# A minibinder at the active-site face of thioredoxin

A shallow protein surface offers little to enclose a side chain, so a binder has to cover its greasy patches while compensating the polar groups it strips of water. This was the problem posed by thioredoxin from Microbacterium keratanolyticum, where a tryptophan and a proline lie among serines, charged residues and backbone groups. All structures and outcomes here were computed, and no affinity was measured.

Target sequence: MTAVISLESPVIDAALLSRRETVILYFGAPWCGPCRSMSPMLAGVADAHPEKILLVKINIDEHPDLVTSEGISSVPVVKIYRDGALTQTLLGAVMRDEMVRALEV

Starting binder, 85 residues: SEPARALRYARALAELFEEYGLDAFERAFDGIDVDDEDAVLRVVDSFEEEIARRAGSPIDSEDARRRLYPFFRAEYLYYRAVERQ

The two are predicted to dock like this:
Amino acid sequence: MTAVISLESPVIDAALLSRRETVILYFGAPWCGPCRSMSPMLAGVADAHPEKILLVKINIDEHPDLVTSEGISSVPVVKIYRDGALTQTLLGAVMRDEMVRALEV
Amino acid sequence: SEPARALRYARALAELFEEYGLDAFERAFDGIDVDDEDAVLRVVDSFEEEIARRAGSPIDSEDARRRLYPFFRAEYLYYRAVERQ
Repeated sequence: MTAVISLESPVIDAALLSRRETVILYFGAPWCGPCRSMSPMLAGVADAHPEKILLVKINIDEHPDLVTSEGISSVPVVKIYRDGALTQTLLGAVMRDEMVRALEV
Repeated sequence: SEPARALRYARALAELFEEYGLDAFERAFDGIDVDDEDAVLRVVDSFEEEIARRAGSPIDSEDARRRLYPFFRAEYLYYRAVERQ
């Protein structure tokens, strides 16, 4: 079961946001130092719960329209969707323990 | 747009970290206390013209300036952790 994907579509639609009980949108960039550490941490958390969590990695350089529509003014940013509804937005670098607590896993 | 412009400033600052390295920042400012927002923003201010040039627009609001603090802090801590290895 796939727990981690990179966004290929120009849009984030309801089907994607409901594909697992918890869908994590991770907005990052290759030039962002903290993003380089946070990406593998998030992947590890998602891989530990593949039936429950889908991590969607979004490279903001590849998705300029989403920067505007999602209101992304910094990186990294995590948006947590539960059953298709946005429940939490985490701004900036987040440690593993904080992420585990936010996901309630 | 405002979000895209803010990201260009953040990218410009990230490029400065990569180009100058951690040691150059520490030498210039006698050791940065990353929890002292004013000290960090004074470092950012000293690079303001270069940030603006790379981003293609001036930093023209206090809100835009303050948004750079958490990004600078995160970049500095990242590079310190990597270089300490």

The starting binder presented helices 1 and 4. On helix 1, Leu7 lay against the target's Ile60, Val67, Ile72, Ser73 and Ser74, while Arg11 paired with the target's Asp61. Binder Ala10, Arg11 and Ala14 joined Phe71 of helix 4 around the target's Trp31, and binder Glu75 and Tyr78 met the target's Gly33 and Pro34. Each candidate carried replacements in the template, the best binder so far, and was compared with it.

## Where helices 1 and 4 meet the target

In simulations of the complex, the candidate with Ala6→Gln, Arg11→Trp, Glu75→Asn and Tyr78→Leu bound far less favorably than the template. No reliable pose emerged. Tryptophan could not reproduce the salt bridge to the target's Asp61, and the shorter asparagine and leucine may have fallen short of the target's Gly33 and Pro34.

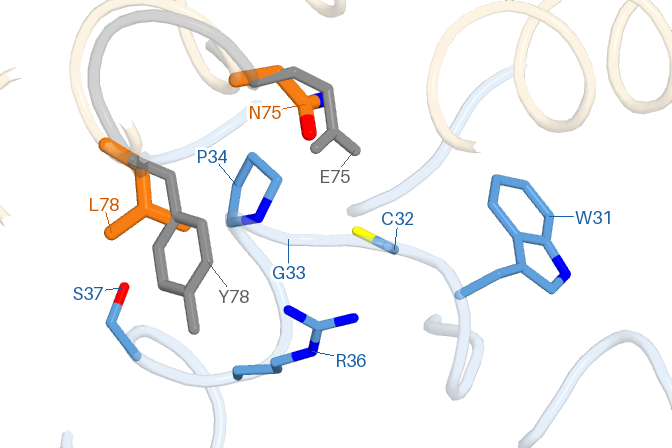
Tyr78→Leu and Glu75→Asn near the target's Gly33, Pro34 and Arg36, with old side chains gray, new ones orange and target residues blue. The close-ups each come from a single predicted structure, whose polar contacts are dashed; some don't hold up in repeat predictions, and the text doesn't count them.

Once Pro3→Trp, Ala6→Asp and Tyr78→Gln were made, the predicted interaction was severely undermined, and the binder's placement became uncertain. The compact proline and alanine had rested against the target's Ser73, where a bulky ring or a charge might be hard to accommodate. Glutamine also took away the ring that had covered the target's Pro34.

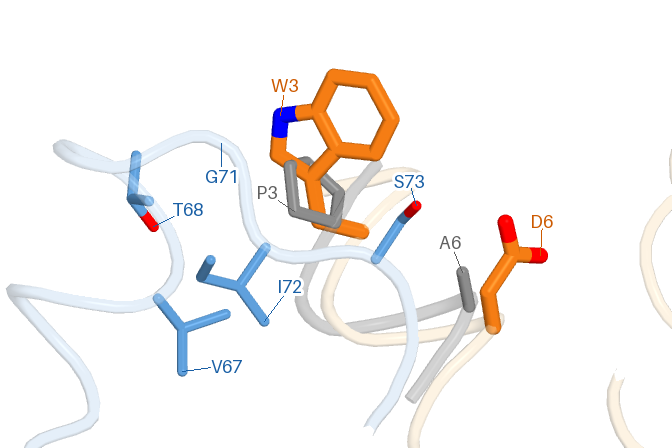
Pro3→Trp and Ala6→Asp beside the target's Gly71, Ile72 and Ser73.

With Ser1→Asp, Leu7→Tyr, Arg11→Lys and Glu18→Pro, the binder's modelled hold was much weaker. There was no trustworthy complex to inspect. Tyrosine put a long, polar-tipped ring where leucine had fitted the target's aliphatic patch, and proline could have disrupted helix 1.

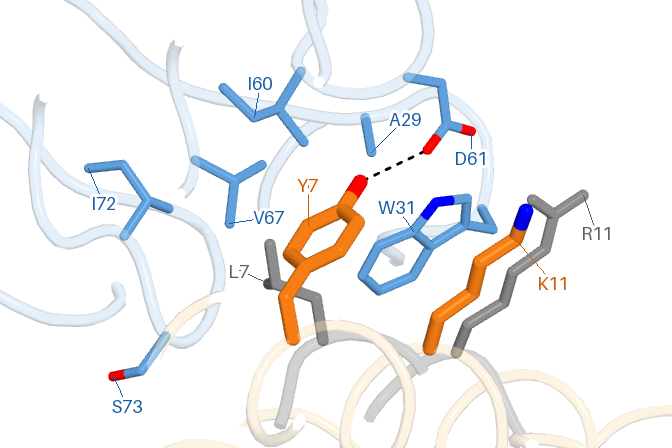
Leu7→Tyr and Arg11→Lys near the target's Trp31, Ile60, Asp61 and Val67.

Predicted affinity after Pro3→Gly, Ala4→Lys and Glu75→Pro stood far below the template's, again without a dependable pose. Glycine gave up the side chain that had touched the target's Gly71 and Ser73. Proline at 75 removed the group that hydrogen-bonded to the target's Gly33 backbone and probably strained helix 4.

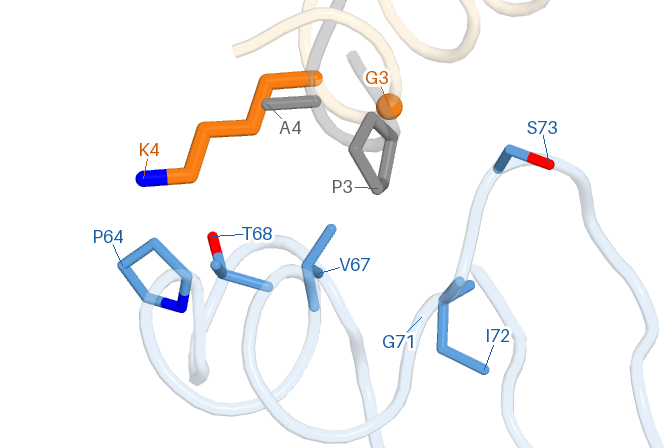
Pro3→Gly and Ala4→Lys near the target's Val67, Thr68 and Gly71.

When Ala4→Leu, Ala14→Trp and Arg67→Ser were introduced, the computed verdict was impaired binding. Leu4 reached the target's Pro64 and Val67, and Trp14 packed against the target's Trp31 and Cys32, hydrogen-bonding to the former's backbone. However, binder Ala10 lost contact with that tryptophan, and Ser67 did not keep arginine's bond to the target's Ser73. The new bulk may have displaced existing packing.

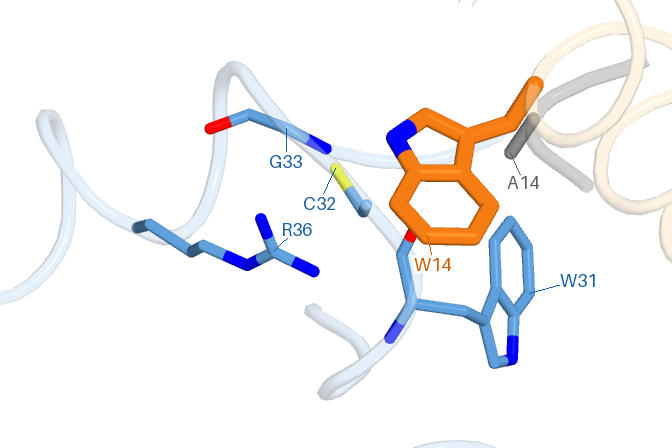
Ala14→Trp beside the target's Trp31, Cys32 and Gly33.

Simulations had the Ala4→Val, Ala6→Ser and Tyr78→Glu candidate binding less favorably. Val4 only grazed the target, and Ser6 stayed against the target's Ser73. Glu78 still met the target's Gly33 and Pro34, trading contact with Arg36 for a hydrogen bond to Ser37. A carboxylate was plausibly a poorer cover for proline than an aromatic ring.

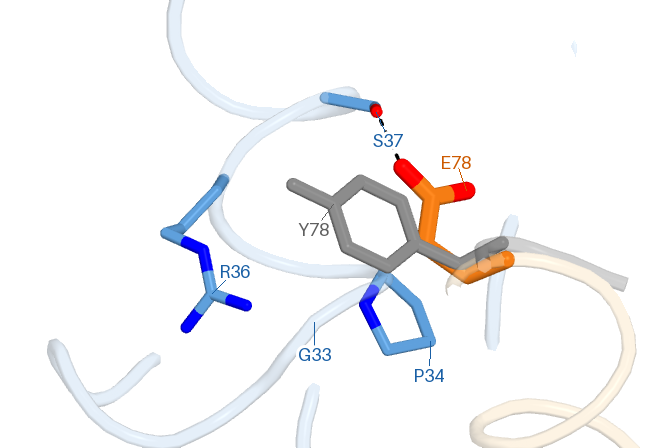
Tyr78→Glu beside the target's Gly33, Pro34, Arg36 and Ser37.

## Around the target's Trp31 and aliphatic patch

Once Ala6→Thr, Ala10→Leu and Ile32→Val were made, the predicted interaction was strengthened, and this candidate became the template. Thr6 kept the contact with the target's Ser73, and Val32 sat in a loop outside the interface. Leu10 spanned the target's Trp31 and Ser74, where alanine had reached only the tryptophan. Filling that gap with a helix-friendly hydrophobic residue was a likely explanation, though it was not tested alone. In this template's model, binder Arg11 lay against the tryptophan without its salt bridge.

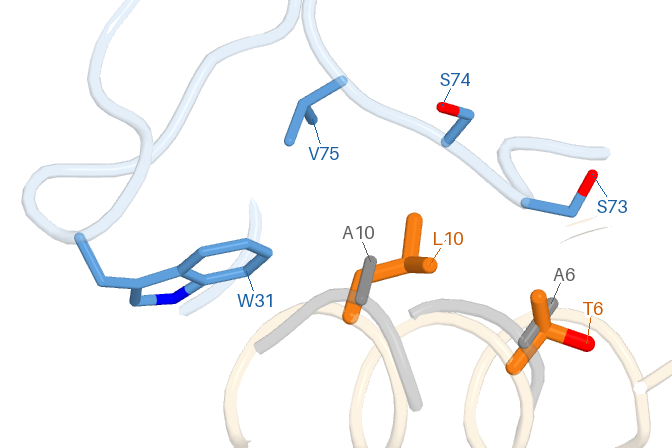
Ala10→Leu and Ala6→Thr beside the target's Trp31, Ser73 and Ser74.

In the candidate with Thr6→His, Leu7→Thr, Arg11→Ile and Ala74→Ile, the modelled hold was much weaker. The binder shifted, with His6 bonding to the target's Ser73 backbone and Ile74 meeting the target's Gly92. Thr7, shorter and more polar than leucine, left the aliphatic patch, and binder Leu10 lost the target's Ser74. The peripheral gains apparently could not repay these central losses.

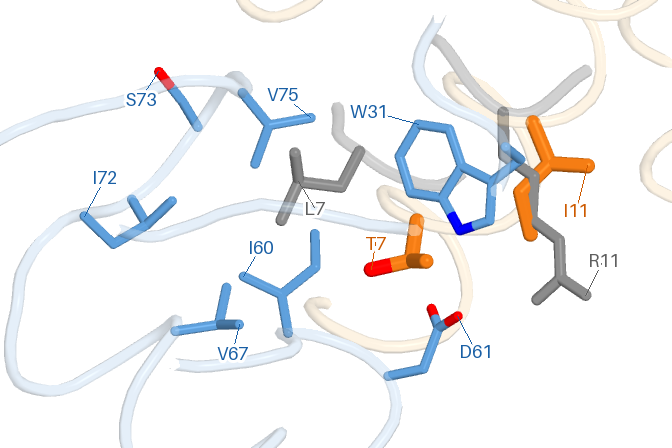
Leu7→Thr and Arg11→Ile near the target's Trp31, Ile60, Asp61 and Val67.

Computed affinity after Ala4→Tyr, Leu7→Phe, Arg11→Lys and Tyr78→Leu fell far below the template's, and no convincing pose was found. Phenylalanine kept position 7 hydrophobic, but its flat ring may have fitted the target's Ile60, Val67 and Ile72 less well than branched leucine. The accompanying replacements left that uncertain.

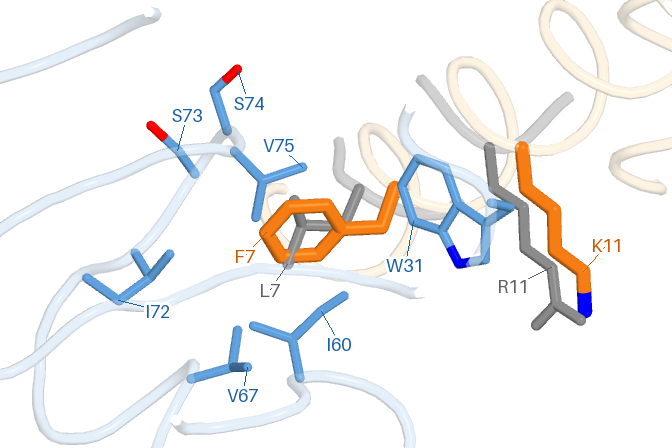
Leu7→Phe and Arg11→Lys near the target's Trp31, Ile60, Val67 and Ile72.

With Leu7→Ala, Glu75→Gln and Tyr78→Phe introduced, the predicted verdict was severe impairment. Gln75 still bonded to the target's Gly33 backbone and added a bond to that of Trp31, while Phe78 kept tyrosine's packing. Ala7, however, merely brushed the target. With helix 4 still engaged, the vacated aliphatic patch was the likeliest cause.

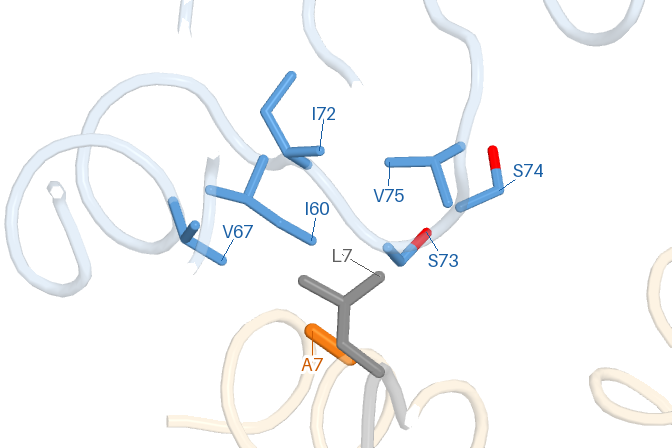
Leu7→Ala facing the target's Ile60, Val67 and Ile72.

## The binder's body and the edges of the site

In simulations, the Asp30→Ala candidate bound about as favorably as the template and was not carried forward. Neither residue at this loop position held a steady target contact. Binder Glu75 lost its packing on the target's Pro34 at no evident cost.

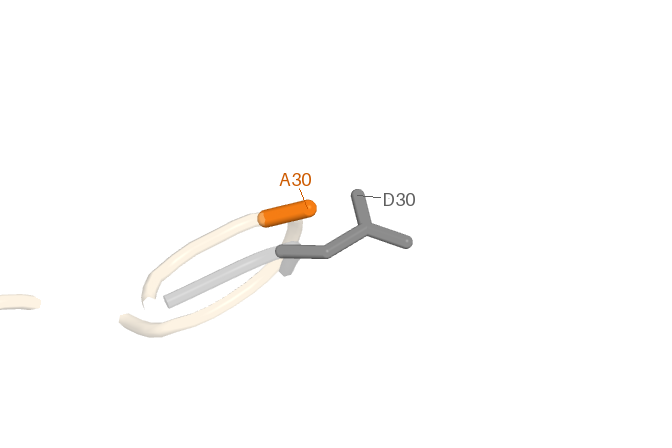
Asp30→Ala, with no target residue close enough to be drawn.

Once Glu83→Ala was made, the predicted interaction was essentially preserved, and the template stayed as it was. This position near the end of helix 4 lay outside the interface. A new contact between binder Phe71 and the target's Cys32 brought no clear benefit.

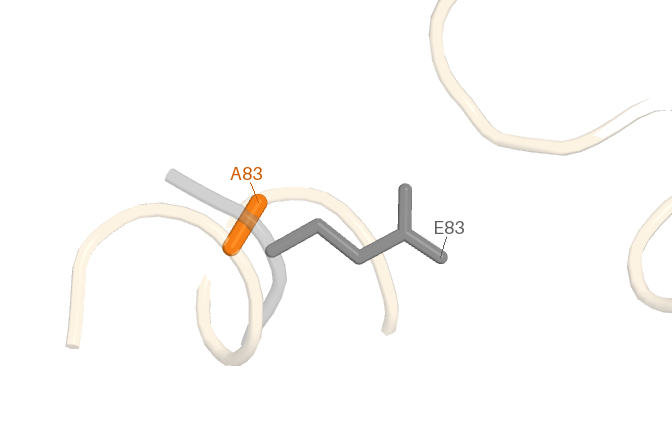
Glu83→Ala, with no target residue within drawing range.

In the Arg67→Asn candidate, the modelled hold was about the same, so the template was kept. The shorter side chain lost the hydrogen bond to the target's Ser73. That bond seemed dispensable, perhaps because water could serve the serine equally well.

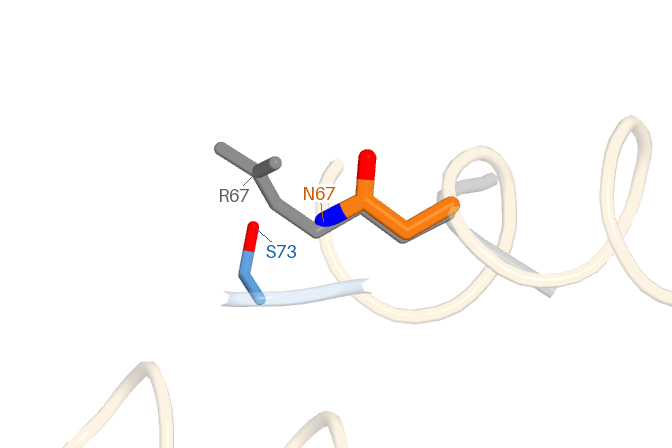
Arg67→Asn near the target's Ser73.

Predicted affinity after Ala4→Phe, Leu7→Val, Arg11→Lys and Phe71→Gln stood far below the template's. In a shifted pose, Phe4 met the target's Pro64, and Gln71 left the target's Trp31 for Ser74 and Val75, bonding to the valine's backbone. Val7 only skimmed the aliphatic patch, and binder Pro3 and Thr6 came off the target's Ser73. Weakening hydrophobic packing on both helices probably let the binder slide.

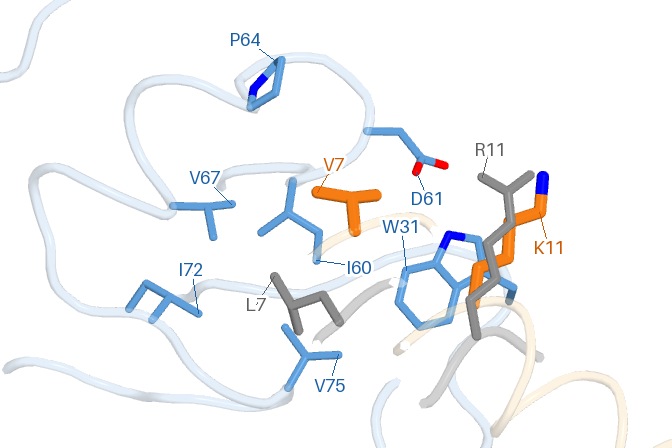
Leu7→Val and Arg11→Lys near the target's Trp31, Ile60, Asp61 and Val67.

When Asp23→Glu was introduced, the computed verdict was no appreciable change, and the template was retained. The replacement conserved a negative charge on helix 2, where neither side chain engaged the target.

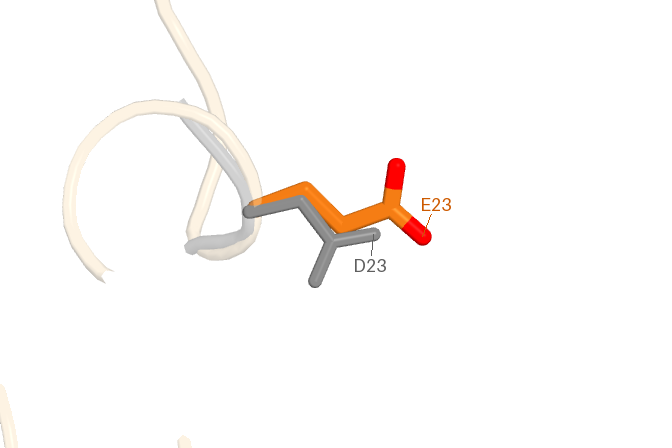
Asp23→Glu, with no target residue near enough to show.

Simulations had the candidate with Asp23→Glu, Arg54→Lys, Arg67→Asn and Tyr69→Ala binding more favorably, and it became the template. Asn67 only grazed the target's Ser73 and Ser74, and the other replaced positions made no steady contact. Binder Ser1 gained packing on the target's Thr68, while binder Pro3 and Glu75 each lost some packing. These contacts did not explain the gain. Since Glu23 and Asn67 had each been neutral alone, it presumably came from Lys54, Ala69 or the combination.

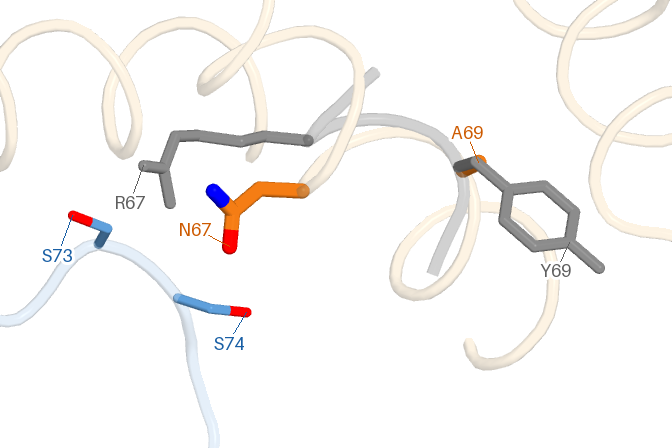
Arg67→Asn and Tyr69→Ala, with the target's Ser73 and Ser74.

## The target's charged rim and serine loop

Once Pro3→Phe, Arg11→Ile, Glu75→Ile and Tyr79→Leu were made, the predicted interaction was badly undermined, leaving no credible pose. In the template, Arg11 had regained its salt bridge to the target's Asp61, Glu75 bonded to the target's Gly33 backbone, and Tyr79 bonded to the target's Arg36. Aliphatic side chains could supply none of these bonds, and phenylalanine may have crowded the target's Gly71.

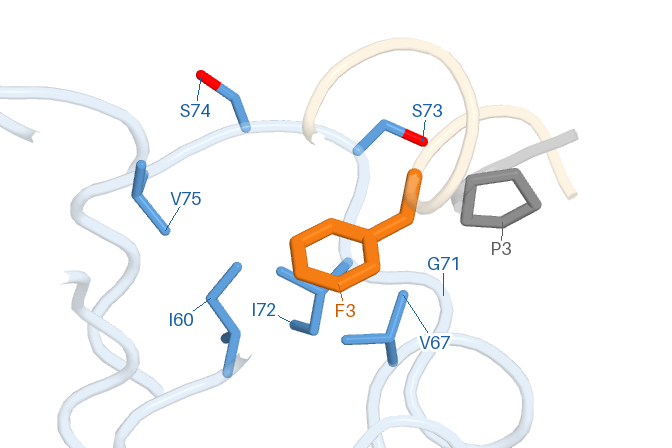
Pro3→Phe, with the candidate laid onto the template's pose, near the target's Val67, Gly71 and Ile72.

With Arg11→Lys, Ala14→Val, Asn67→Arg and Tyr78→Ala, the modelled hold was weaker. Lys11 kept both the salt bridge and the packing on the target's Trp31, Val14 still touched that tryptophan, and Arg67 recovered its bond to the target's Ser73. Ala78 kept the target's Pro34 but lost Gly33, and binder Glu18 and Tyr79 both let go of the target's Arg36. Loosening along this rim was a plausible cause.

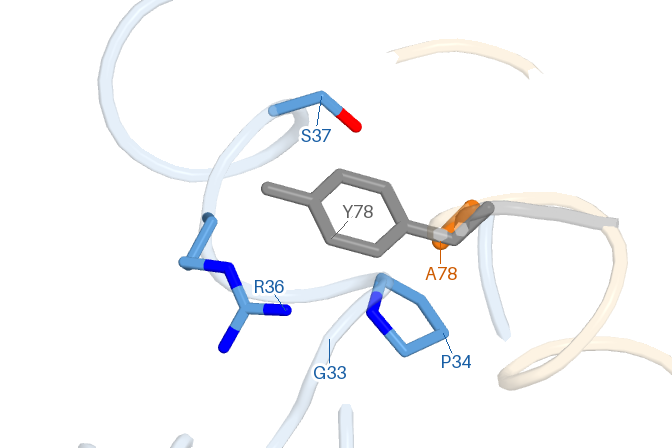
Tyr78→Ala beside the target's Gly33, Pro34 and Arg36.

Predicted affinity after Tyr9→Leu stood above the template's, and the replacement was kept. Neither side chain made steady contact with the target, yet binder Asp63 gained a hydrogen bond to the target's Ser73, and binder Asn67 now packed against it. The effect was presumably indirect, perhaps a resettling of the helices that brought helix 4 closer to the serine.

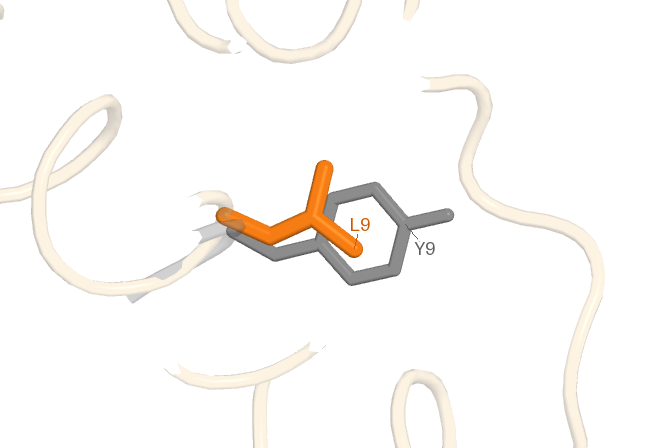
Tyr9→Leu, with no target residue close enough to appear.

## The interface as a whole

The Tyr9→Leu candidate was the best overall, with a confidently modelled interface and far better predicted binding than the start. It carried Ala6→Thr, Tyr9→Leu, Ala10→Leu, Asp23→Glu, Ile32→Val, Arg54→Lys, Arg67→Asn and Tyr69→Ala.

Final binder: SEPARTLRLLRALAELFEEYGLEAFERAFDGVDVDDEDAVLRVVDSFEEEIARKAGSPIDSEDARRNLAPFFRAEYLYYRAVERQ

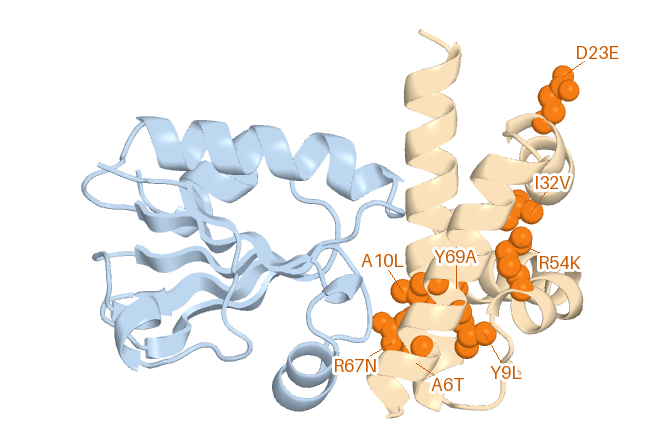
The final complex, with the target pale blue, the binder pale orange and side chains that differ from the start as orange spheres.

The predictions favored a hydrophobic center, with binder Leu7 on the target's Ile60, Val67 and Ile72, and binder Leu10, Ala14 and Phe71 around the target's Trp31. Every candidate with a smaller or aromatic residue at 7 fared far worse, although each carried other replacements too.

Around that center, they favored complementary polar groups on the binder: Arg11 for the target's Asp61, Glu18 for its Arg36, Glu75 for its Gly33 backbone and Asp63 for its Ser73. Binder Tyr78 supplied a ring over the target's Gly33 and Pro34, and compact Pro3 and Thr6 suited the target's Gly71–Ser73 loop, while position 67 did not need arginine.

On the evidence of combined replacements, the things to avoid were added bulk at binder positions 3, 4 and 14, proline within the contacting helices, and the loss of polar groups at 11 and 75. New peripheral contacts did not rescue candidates that gave up central packing, whereas a replacement outside the interface, at position 9, was enough to improve predicted binding.